Student: What is the target?

Tutor: It is eL33, a protein of the large ribosomal subunit, from a Candidatus Bathyarchaeota archaeon.

Student: And the site?

Tutor: It spans strand residues, including target Y7, V8, I10, K29, V30 and K85, and loops carrying L31, G32, F50 and T66 to S68. It offers hydrophobic side chains, positive charges and accessible backbone.

Student: The target sequence is: MSELDDYVGIIQNYRKGPKSQRNQECLIKVLGVKQHDSSRFVGWKVGWPFKDSILTGIILKTHGRTGSLRAKFKKGLPGQALGTKVKITKG

The starting binder, a nanobody, is: QVQLVESGGGLVQAGGSLRLSCAASGSISSIEVVGWYRQAPGKERELVAAIFLDDGSTYYADSVKGRFTISRDNAKNTVYLQMNSLKPEDTAVYYCAALLKNESDSYWGQGTQVTVSS

Folding the sequences together gives this model.
């Protein structure tokens, strides 16, 4: 039986390259997470949409001096995912 | 800036009920999600329930589904956690947390103790 620690978060921004939109990488903020404890989420899984997690990704690293996290999804997120909810689970 | 104040904790017998309140003040119009965490002695803090304030959608941990209900009262800027059918394993300090729209770090309250005796 796997242990599941669930967290909830919100997609802040997509990361974009100079020539094209790159919807696979985004910034995520997580409820209850501050800058000083954000690194523990590196390697954790992220799912969108929140309820059924059709698209999945992984948290790559912390971002800046805040609790924001950089994540990469297996496939590009649709534009409507910006500002919407995600589920974060320990992988 | 936002301040969160929890209240409503206490001692209750198993099978009883409590309602926790998380009152928000300050720049409250920016709050996007409010949630309740709990931490039992010697254990990690765990997310119990959350409510997204844009559409009212909710999250519940499997251990509390069907027993706990998160809700909000916009007029009072307060989020509630109704805890029914309480069990000794629900004993913990309960913390309210919030994310604001233009901020990445969370705000936390000071916590309120819930003790469920058998």
């Amino acid at each position: 039986m796997s242990e599941l620690d669930d967290y909830v978060g919100i997609i802040q921004n997509y990361r974009k390259g100079p020539k094209s939109q790159r919807n696979q990488e985004c910034l995520i903020k997580v409820l209850g997470v501050k800058q000083h404890d954000s690194s523990r989420f590196v390697g954790w899984k992220v799912g969108w949409p929140f309820k059924d997690s059709i698209l999945t990704g992984i948290i790559l690293k912390t971002h800046g001096r805040t609790g924001s996290l950089r994540a990469k999804f297996k496939k590009g997120l649709p534009g409507q995912a910006l500002g919407t909810k995600v589920k974060i689970t320990k992988g | 800036q936002v301040q969160l104040v929890e209240s409503g904790g206490g001692l209750v017998q198993a099978g009883g009920s409590l309602r926790l309140s998380c009152a928000a003040s300050g720049s409250i119009s920016s709050i996007e999600v409010v949630g309740w965490y709990r931490q039992a002695p010697g254990k990690e803090r765990e997310l119990v329930a959350a409510i997204f304030l844009d559409d009212g959608s909710t999250y519940y941990a499997d251990s509390v589904k069907g027993r706990f209900t998160i809700s909000r009262d916009n007029a009072k800027n307060t989020v509630y956690l109704q805890m029914n059918s309480l069990k000794p394993e629900d004993t913990a300090v309960y913390y309210c947390a919030a994310l604001l729209k233009n901020e990445s770090d969370s705000y936390w309250g000071q916590g309120t103790q819930v003790t469920v005796s058998s």

How should I read the positions and results?

Tutor: Numbering runs sequentially along each chain, without an antibody scheme. All structures and binding outcomes here come from prediction, not measurement. Each step makes a substitution in the binder and is compared with the working design, the best so far.

Student: What does L100Q do in CDR3?

Tutor: It is expected to reduce affinity sharply. L100 hydrogen-bonds through its backbone to target K29, while the glutamine variant has no reliable placement. Glutamine has the same backbone, so leucine's side chain may matter indirectly, perhaps by shaping the loop.

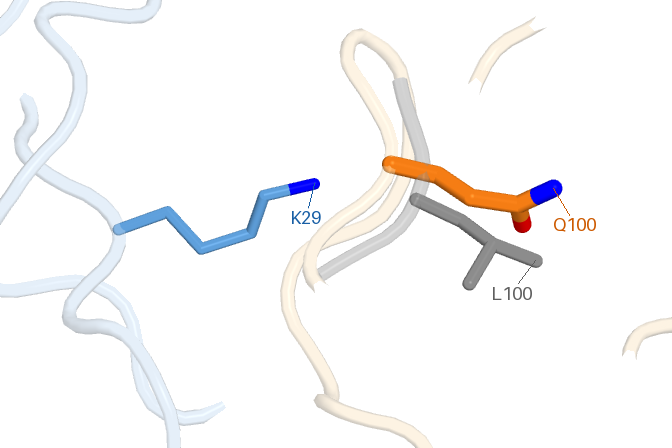
L100Q near target K29, with the old side chain gray, the new one orange and target residues blue. Only one of the repeated predictions is pictured each time, with dashes for its possible hydrogen bonds; some don't hold up in repeat predictions, and the text doesn't count them.

Student: And E103W, in the same loop?

Tutor: Computed binding goes down steeply. E103 also makes a backbone hydrogen bond to target K29, and with tryptophan the binding mode becomes uncertain. A large ring may fit poorly here, or the negative charge may be missed beside the lysine.

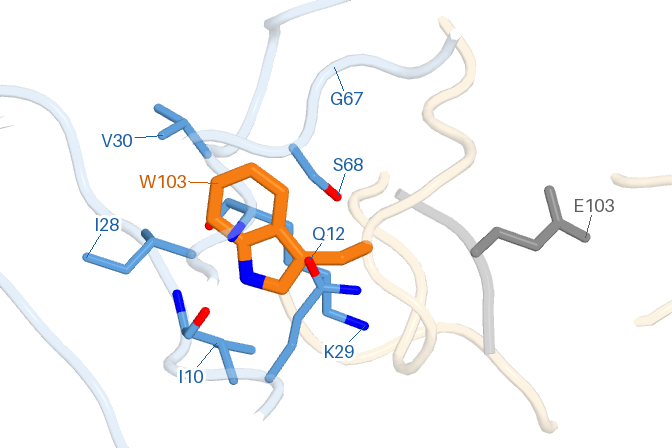
E103W overlaid on the earlier pose, with target residues including Q12, K29 and V30.

Student: How does S57Q fare in CDR2?

Tutor: It is expected to enhance affinity. Serine only grazes target K85, whereas glutamine rests against both K85 and F50. The longer side chain probably fills space that serine cannot reach, while its amide stays compatible with water. S57Q enters the working design.

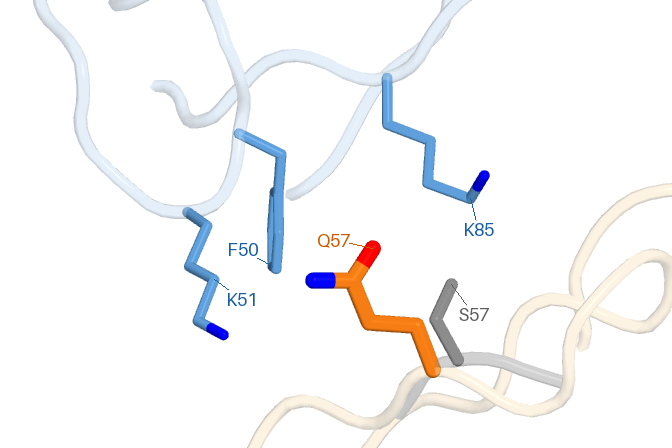
S57Q with target F50, K51 and K85.

Student: What about L53S, also in CDR2?

Tutor: Computed binding goes up, so it is carried forward too. Neither leucine nor serine keeps a lasting contact with the target, and binder K101 even loses its backbone hydrogen bond to target K29. The contacts do not explain this gain.

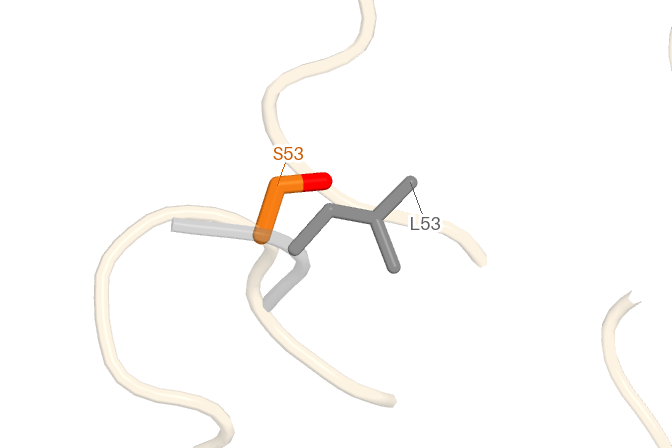
L53S, with no target residue close enough to show.

Student: What happens with S106D in CDR3?

Tutor: It is predicted to be severely damaging. S106 lies against target G32 and hydrogen-bonds to its backbone; the aspartate variant cannot be placed with confidence. Serine is small and can donate a hydrogen bond, whereas aspartate is larger and would bring a charge close to backbone carbonyls.

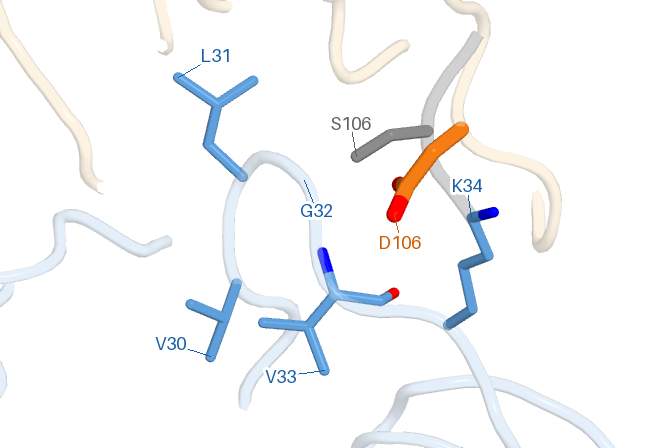
S106D overlaid on the earlier pose, with the target stretch from V30 to K34.

Student: And S106Y?

Tutor: A large fall in affinity is predicted, again without a dependable pose. Tyrosine keeps a hydroxyl but holds it at the far end of a ring, which probably cannot reproduce serine's close fit against target G32.

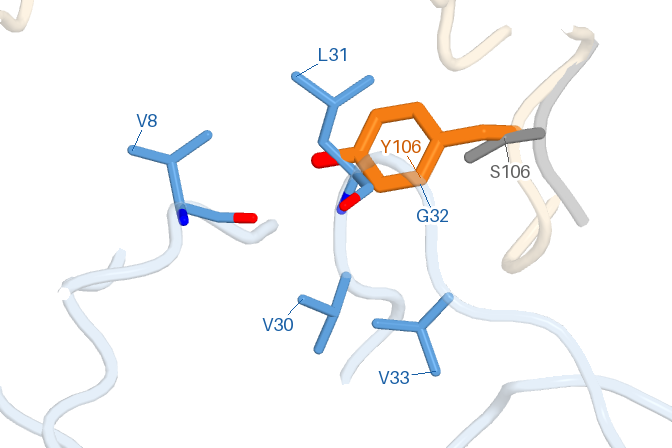
S106Y overlaid on the earlier pose, with target V8 and V30 to V33.

Student: What does L100S give?

Tutor: Computed binding drops a long way. The backbone hydrogen bond to target K29 survives, so that contact does not account for the loss. Both polar replacements fare badly, which suggests that leucine's hydrophobic side chain supports the loop's conformation.

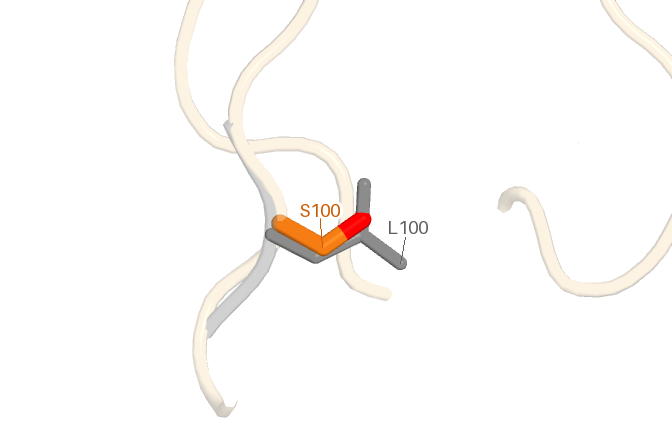
L100S, with no target residue within drawing range.

Student: How about D54S in CDR2?

Tutor: It is predicted to be tolerated, with essentially no change. The salt bridge from D54 to target K85 gives way to a glancing contact, while binder S106 gains a hydrogen bond to the backbone of target V33. That bridge seems dispensable, perhaps because binder D55 also pairs with K85. The working design keeps D54.

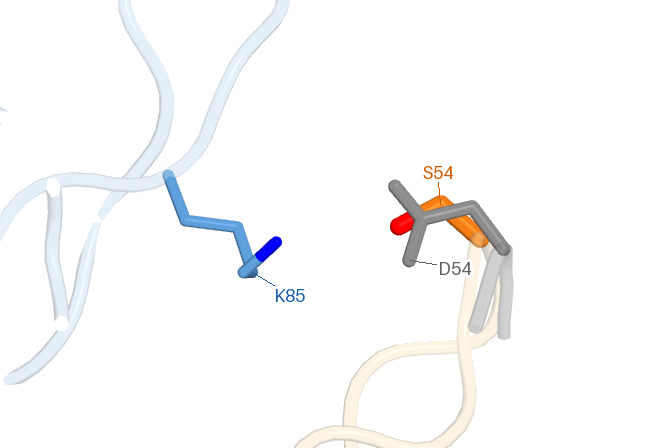
D54S with target K85.

Student: What does E103W do now that the working design carries S57Q+L53S?

Tutor: It is again expected to reduce affinity greatly. Glutamate makes its backbone hydrogen bond to target K29, and the tryptophan variant has no trustworthy placement. The CDR2 substitutions apparently do not relieve the problem in CDR3.

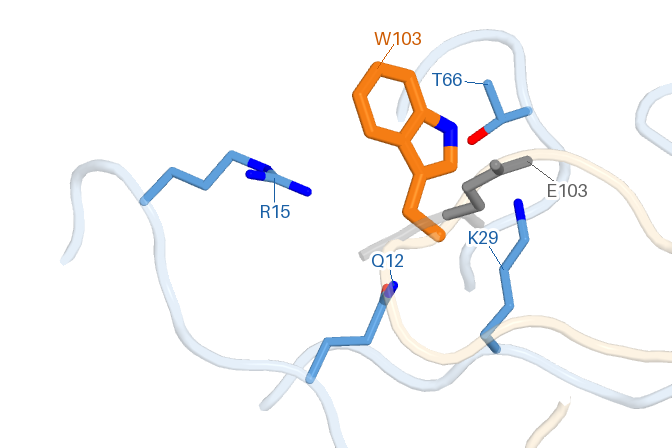
E103W with target Q12, R15, K29 and T66.

Student: And Y59F, in CDR2?

Tutor: That is predicted to be advantageous, and it joins the working design. Both rings sit against target D6, V8 and F50, although binder A97 loses its packing with target L31. Tyrosine's hydroxyl bonds to D6 in the starting design, but no longer does by this step. Removing it may spare the cost of burying an unpaired polar group.

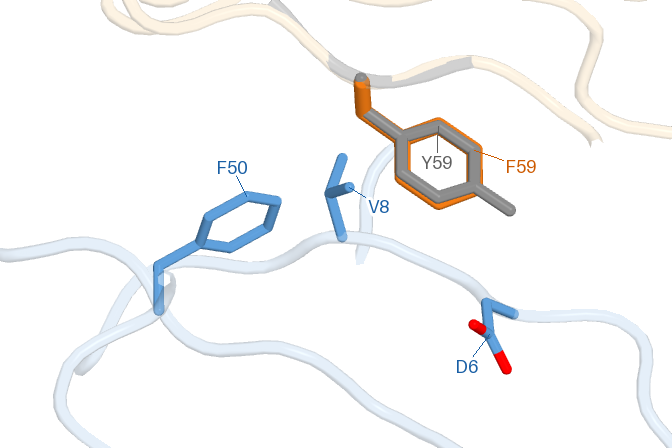
Y59F with target D6, V8 and F50.

Student: What is the outcome of D55K, in the same loop?

Tutor: Computed binding goes down heavily. D55 forms a salt bridge with target K85, and the lysine variant finds no convincing pose. Reversing the charge would replace attraction with repulsion, a likely reason for the loss.

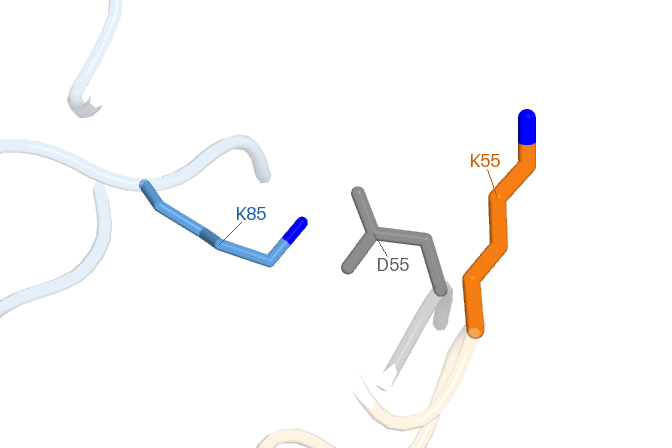
D55K with target K85.

Student: How does S106H fare?

Tutor: It is predicted to be very damaging. Serine hydrogen-bonds to the backbone of target G32, while histidine leaves the complex poorly defined. Aspartate, tyrosine and histidine differ in chemistry but are all larger than serine, so lack of room is the simplest inference.

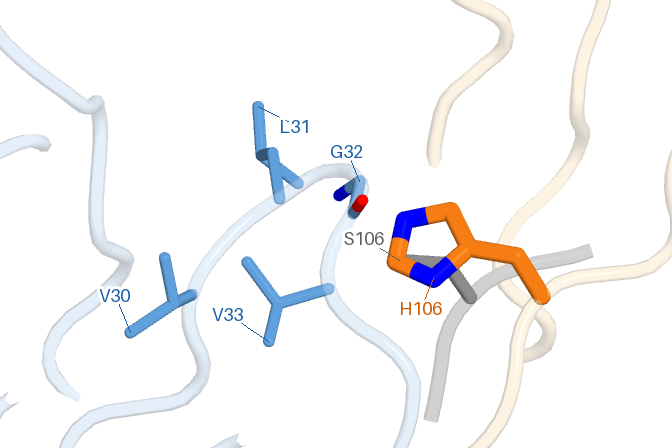
S106H with target V30, L31, G32 and V33.

Student: What about N102G in CDR3?

Tutor: Computed binding stays about level. Asparagine and glycine each only brush target K29, so this side chain seems to contribute little to the interface. With no clear gain, the working design retains N102.

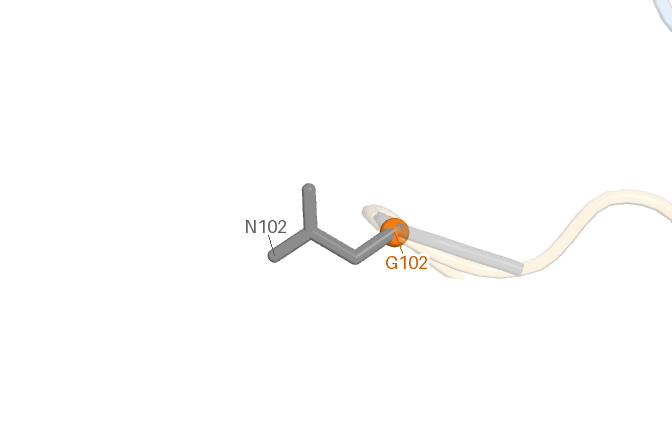
N102G, with no target residue near enough to appear.

Student: And E32Y, in CDR1?

Tutor: Affinity is expected to fall markedly. Binder E32 forms a salt bridge with target K29; tyrosine instead lies against target I10 and hydrogen-bonds to the backbone of K85. Elsewhere, binder F52 loses contact with target I10, binder L99 with target V30, and binder S104 its hydrogen bond to target S68. The new contacts apparently cannot repay the lost charge pair and the disturbed neighbors.

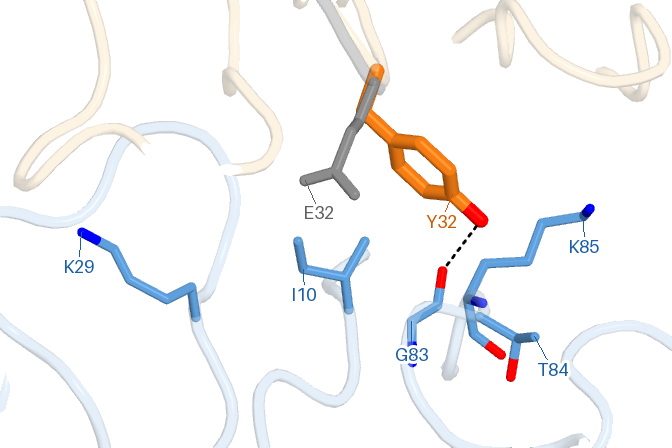
E32Y with target I10, K29 and G83 to K85.

Student: What does A97L do at the base of CDR3?

Tutor: It is expected to reduce affinity substantially. Alanine makes only a faint contact with target L31, and the leucine variant has no reliable pose. A light contact need not mean spare room: leucine may crowd the target or the nanobody's own neighboring residues.

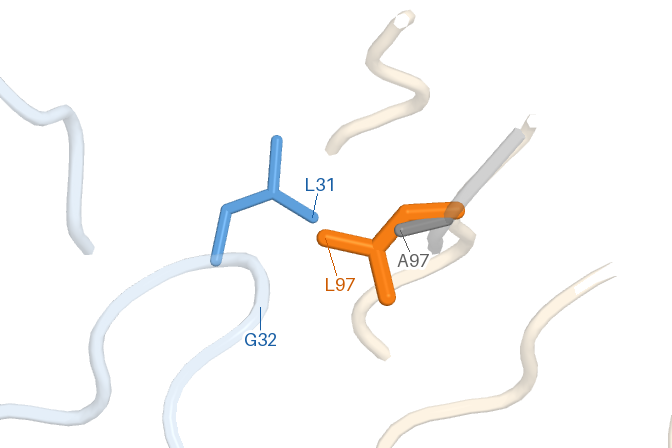
A97L overlaid on the earlier pose, with target L31 and G32.

Student: What comes of D55W?

Tutor: A large loss of binding is predicted. Tryptophan cannot form aspartate's salt bridge to target K85, and the placement becomes uncertain. Like lysine, it both removes the acid and adds bulk, so either effect could be responsible.

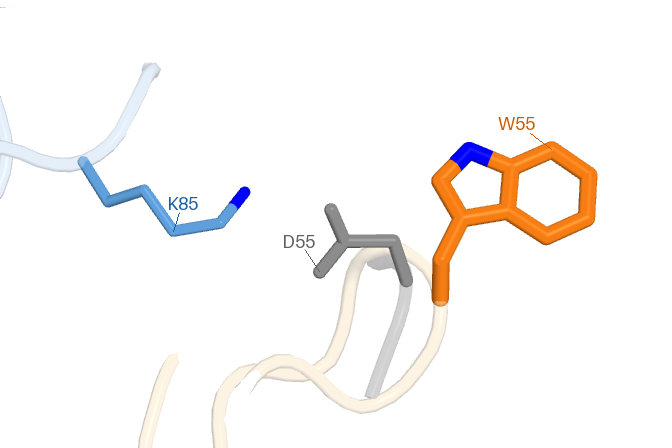
D55W overlaid on the earlier pose, with target K85.

Student: And D54Y?

Tutor: Computed binding goes down sharply. The salt bridge to target K85 disappears, and tyrosine makes no persistent target contact. The decline comes despite gains elsewhere: binder Q57 hydrogen-bonds to target K85, binder D105 meets target K34, and binder S106 bonds to the backbone of target V30. Since serine gives up the same bridge without a predicted penalty, the ring's bulk is the likelier cause.

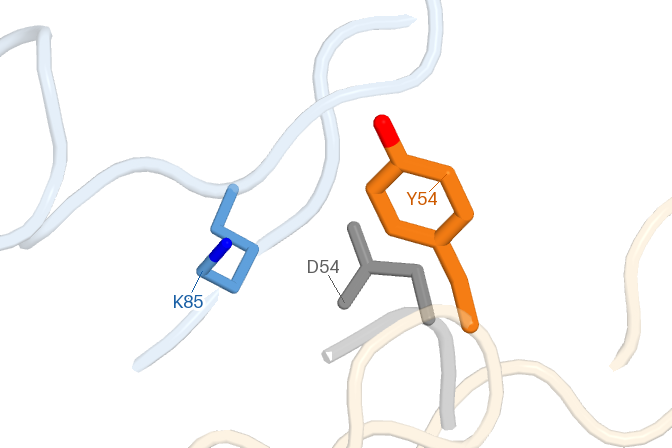
D54Y with target K85.

Student: How does K101H do in CDR3?

Tutor: It is expected to reduce affinity, though less drastically than the other losses. Lysine and histidine both merely skim target K29, so the contacts leave the decline unexplained.

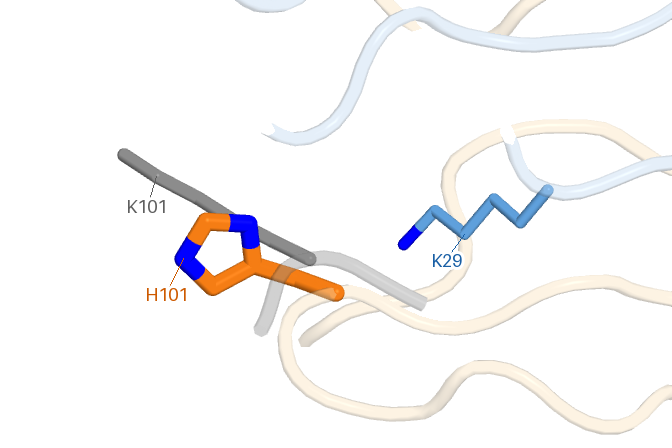
K101H with target K29.

Student: What about F52W in CDR2?

Tutor: It is predicted to be strongly damaging. Phenylalanine nestles against target V8, I10, F50 and K85; tryptophan keeps the others but loses F50. Binder Q57 also loses contact with target K51 and K85. The larger ring probably upsets a fit that the neighboring side chains share.

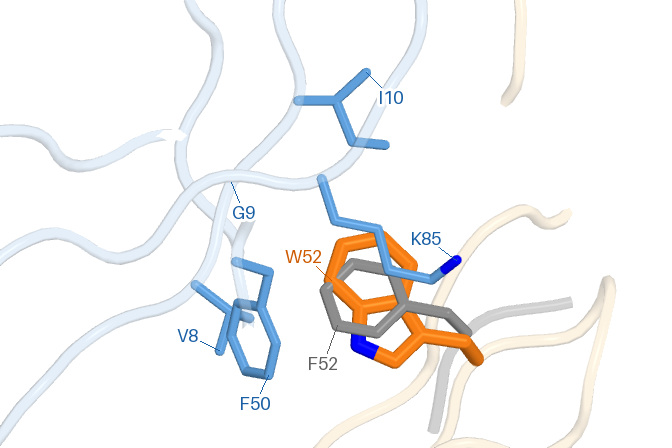
F52W with target V8, G9, I10, F50 and K85.

Student: Which design comes out best overall?

Tutor: The one carrying L53S+S57Q+Y59F. Its computed binding is far better than the starting design's, although the modelled interface is only moderately confident.

Its sequence is: QVQLVESGGGLVQAGGSLRLSCAASGSISSIEVVGWYRQAPGKERELVAAIFSDDGQTFYADSVKGRFTISRDNAKNTVYLQMNSLKPEDTAVYYCAALLKNESDSYWGQGTQVTVSS

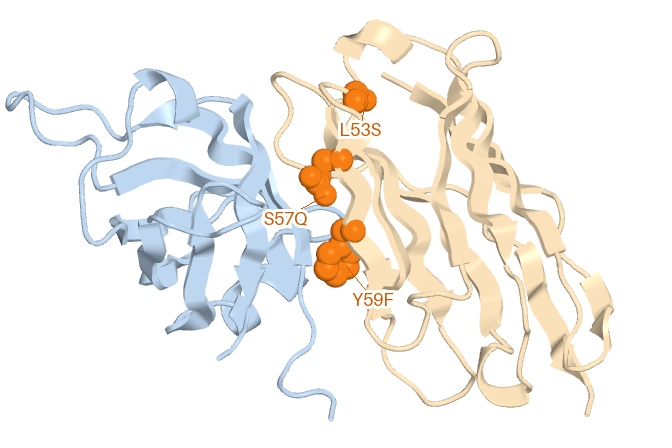
The final complex, with the target pale blue, the binder pale orange and side chains that differ from the start as orange spheres.

Student: So what does this target want from a binder?

Tutor: The predictions favor phenylalanines at binder positions 52 and 59 against target V8 and F50, with glutamine at 57 reaching F50, K51 and K85. They favor acids facing the lysines: binder E32 for target K29, and binder D55 for target K85. Position 54 accepts aspartate or serine, and serine is preferred to leucine at 53.

In CDR3, they favor keeping L100 and E103, whose backbones bond to target K29, along with K101 and the small residues A97 and S106 beside target L31 and G32. Binder V33, Y37, L47, L99 and W108 add hydrophobic contact, S104 and D105 hydrogen-bond to the target's G67 and S68 loop, and E44 pairs with target R40, but no step tests these.

The predictions argue against a polar replacement at 100, a positive charge at 55, larger side chains at 52, 97 and 106, and bulky aromatic rings at 32, 54, 55 and 103.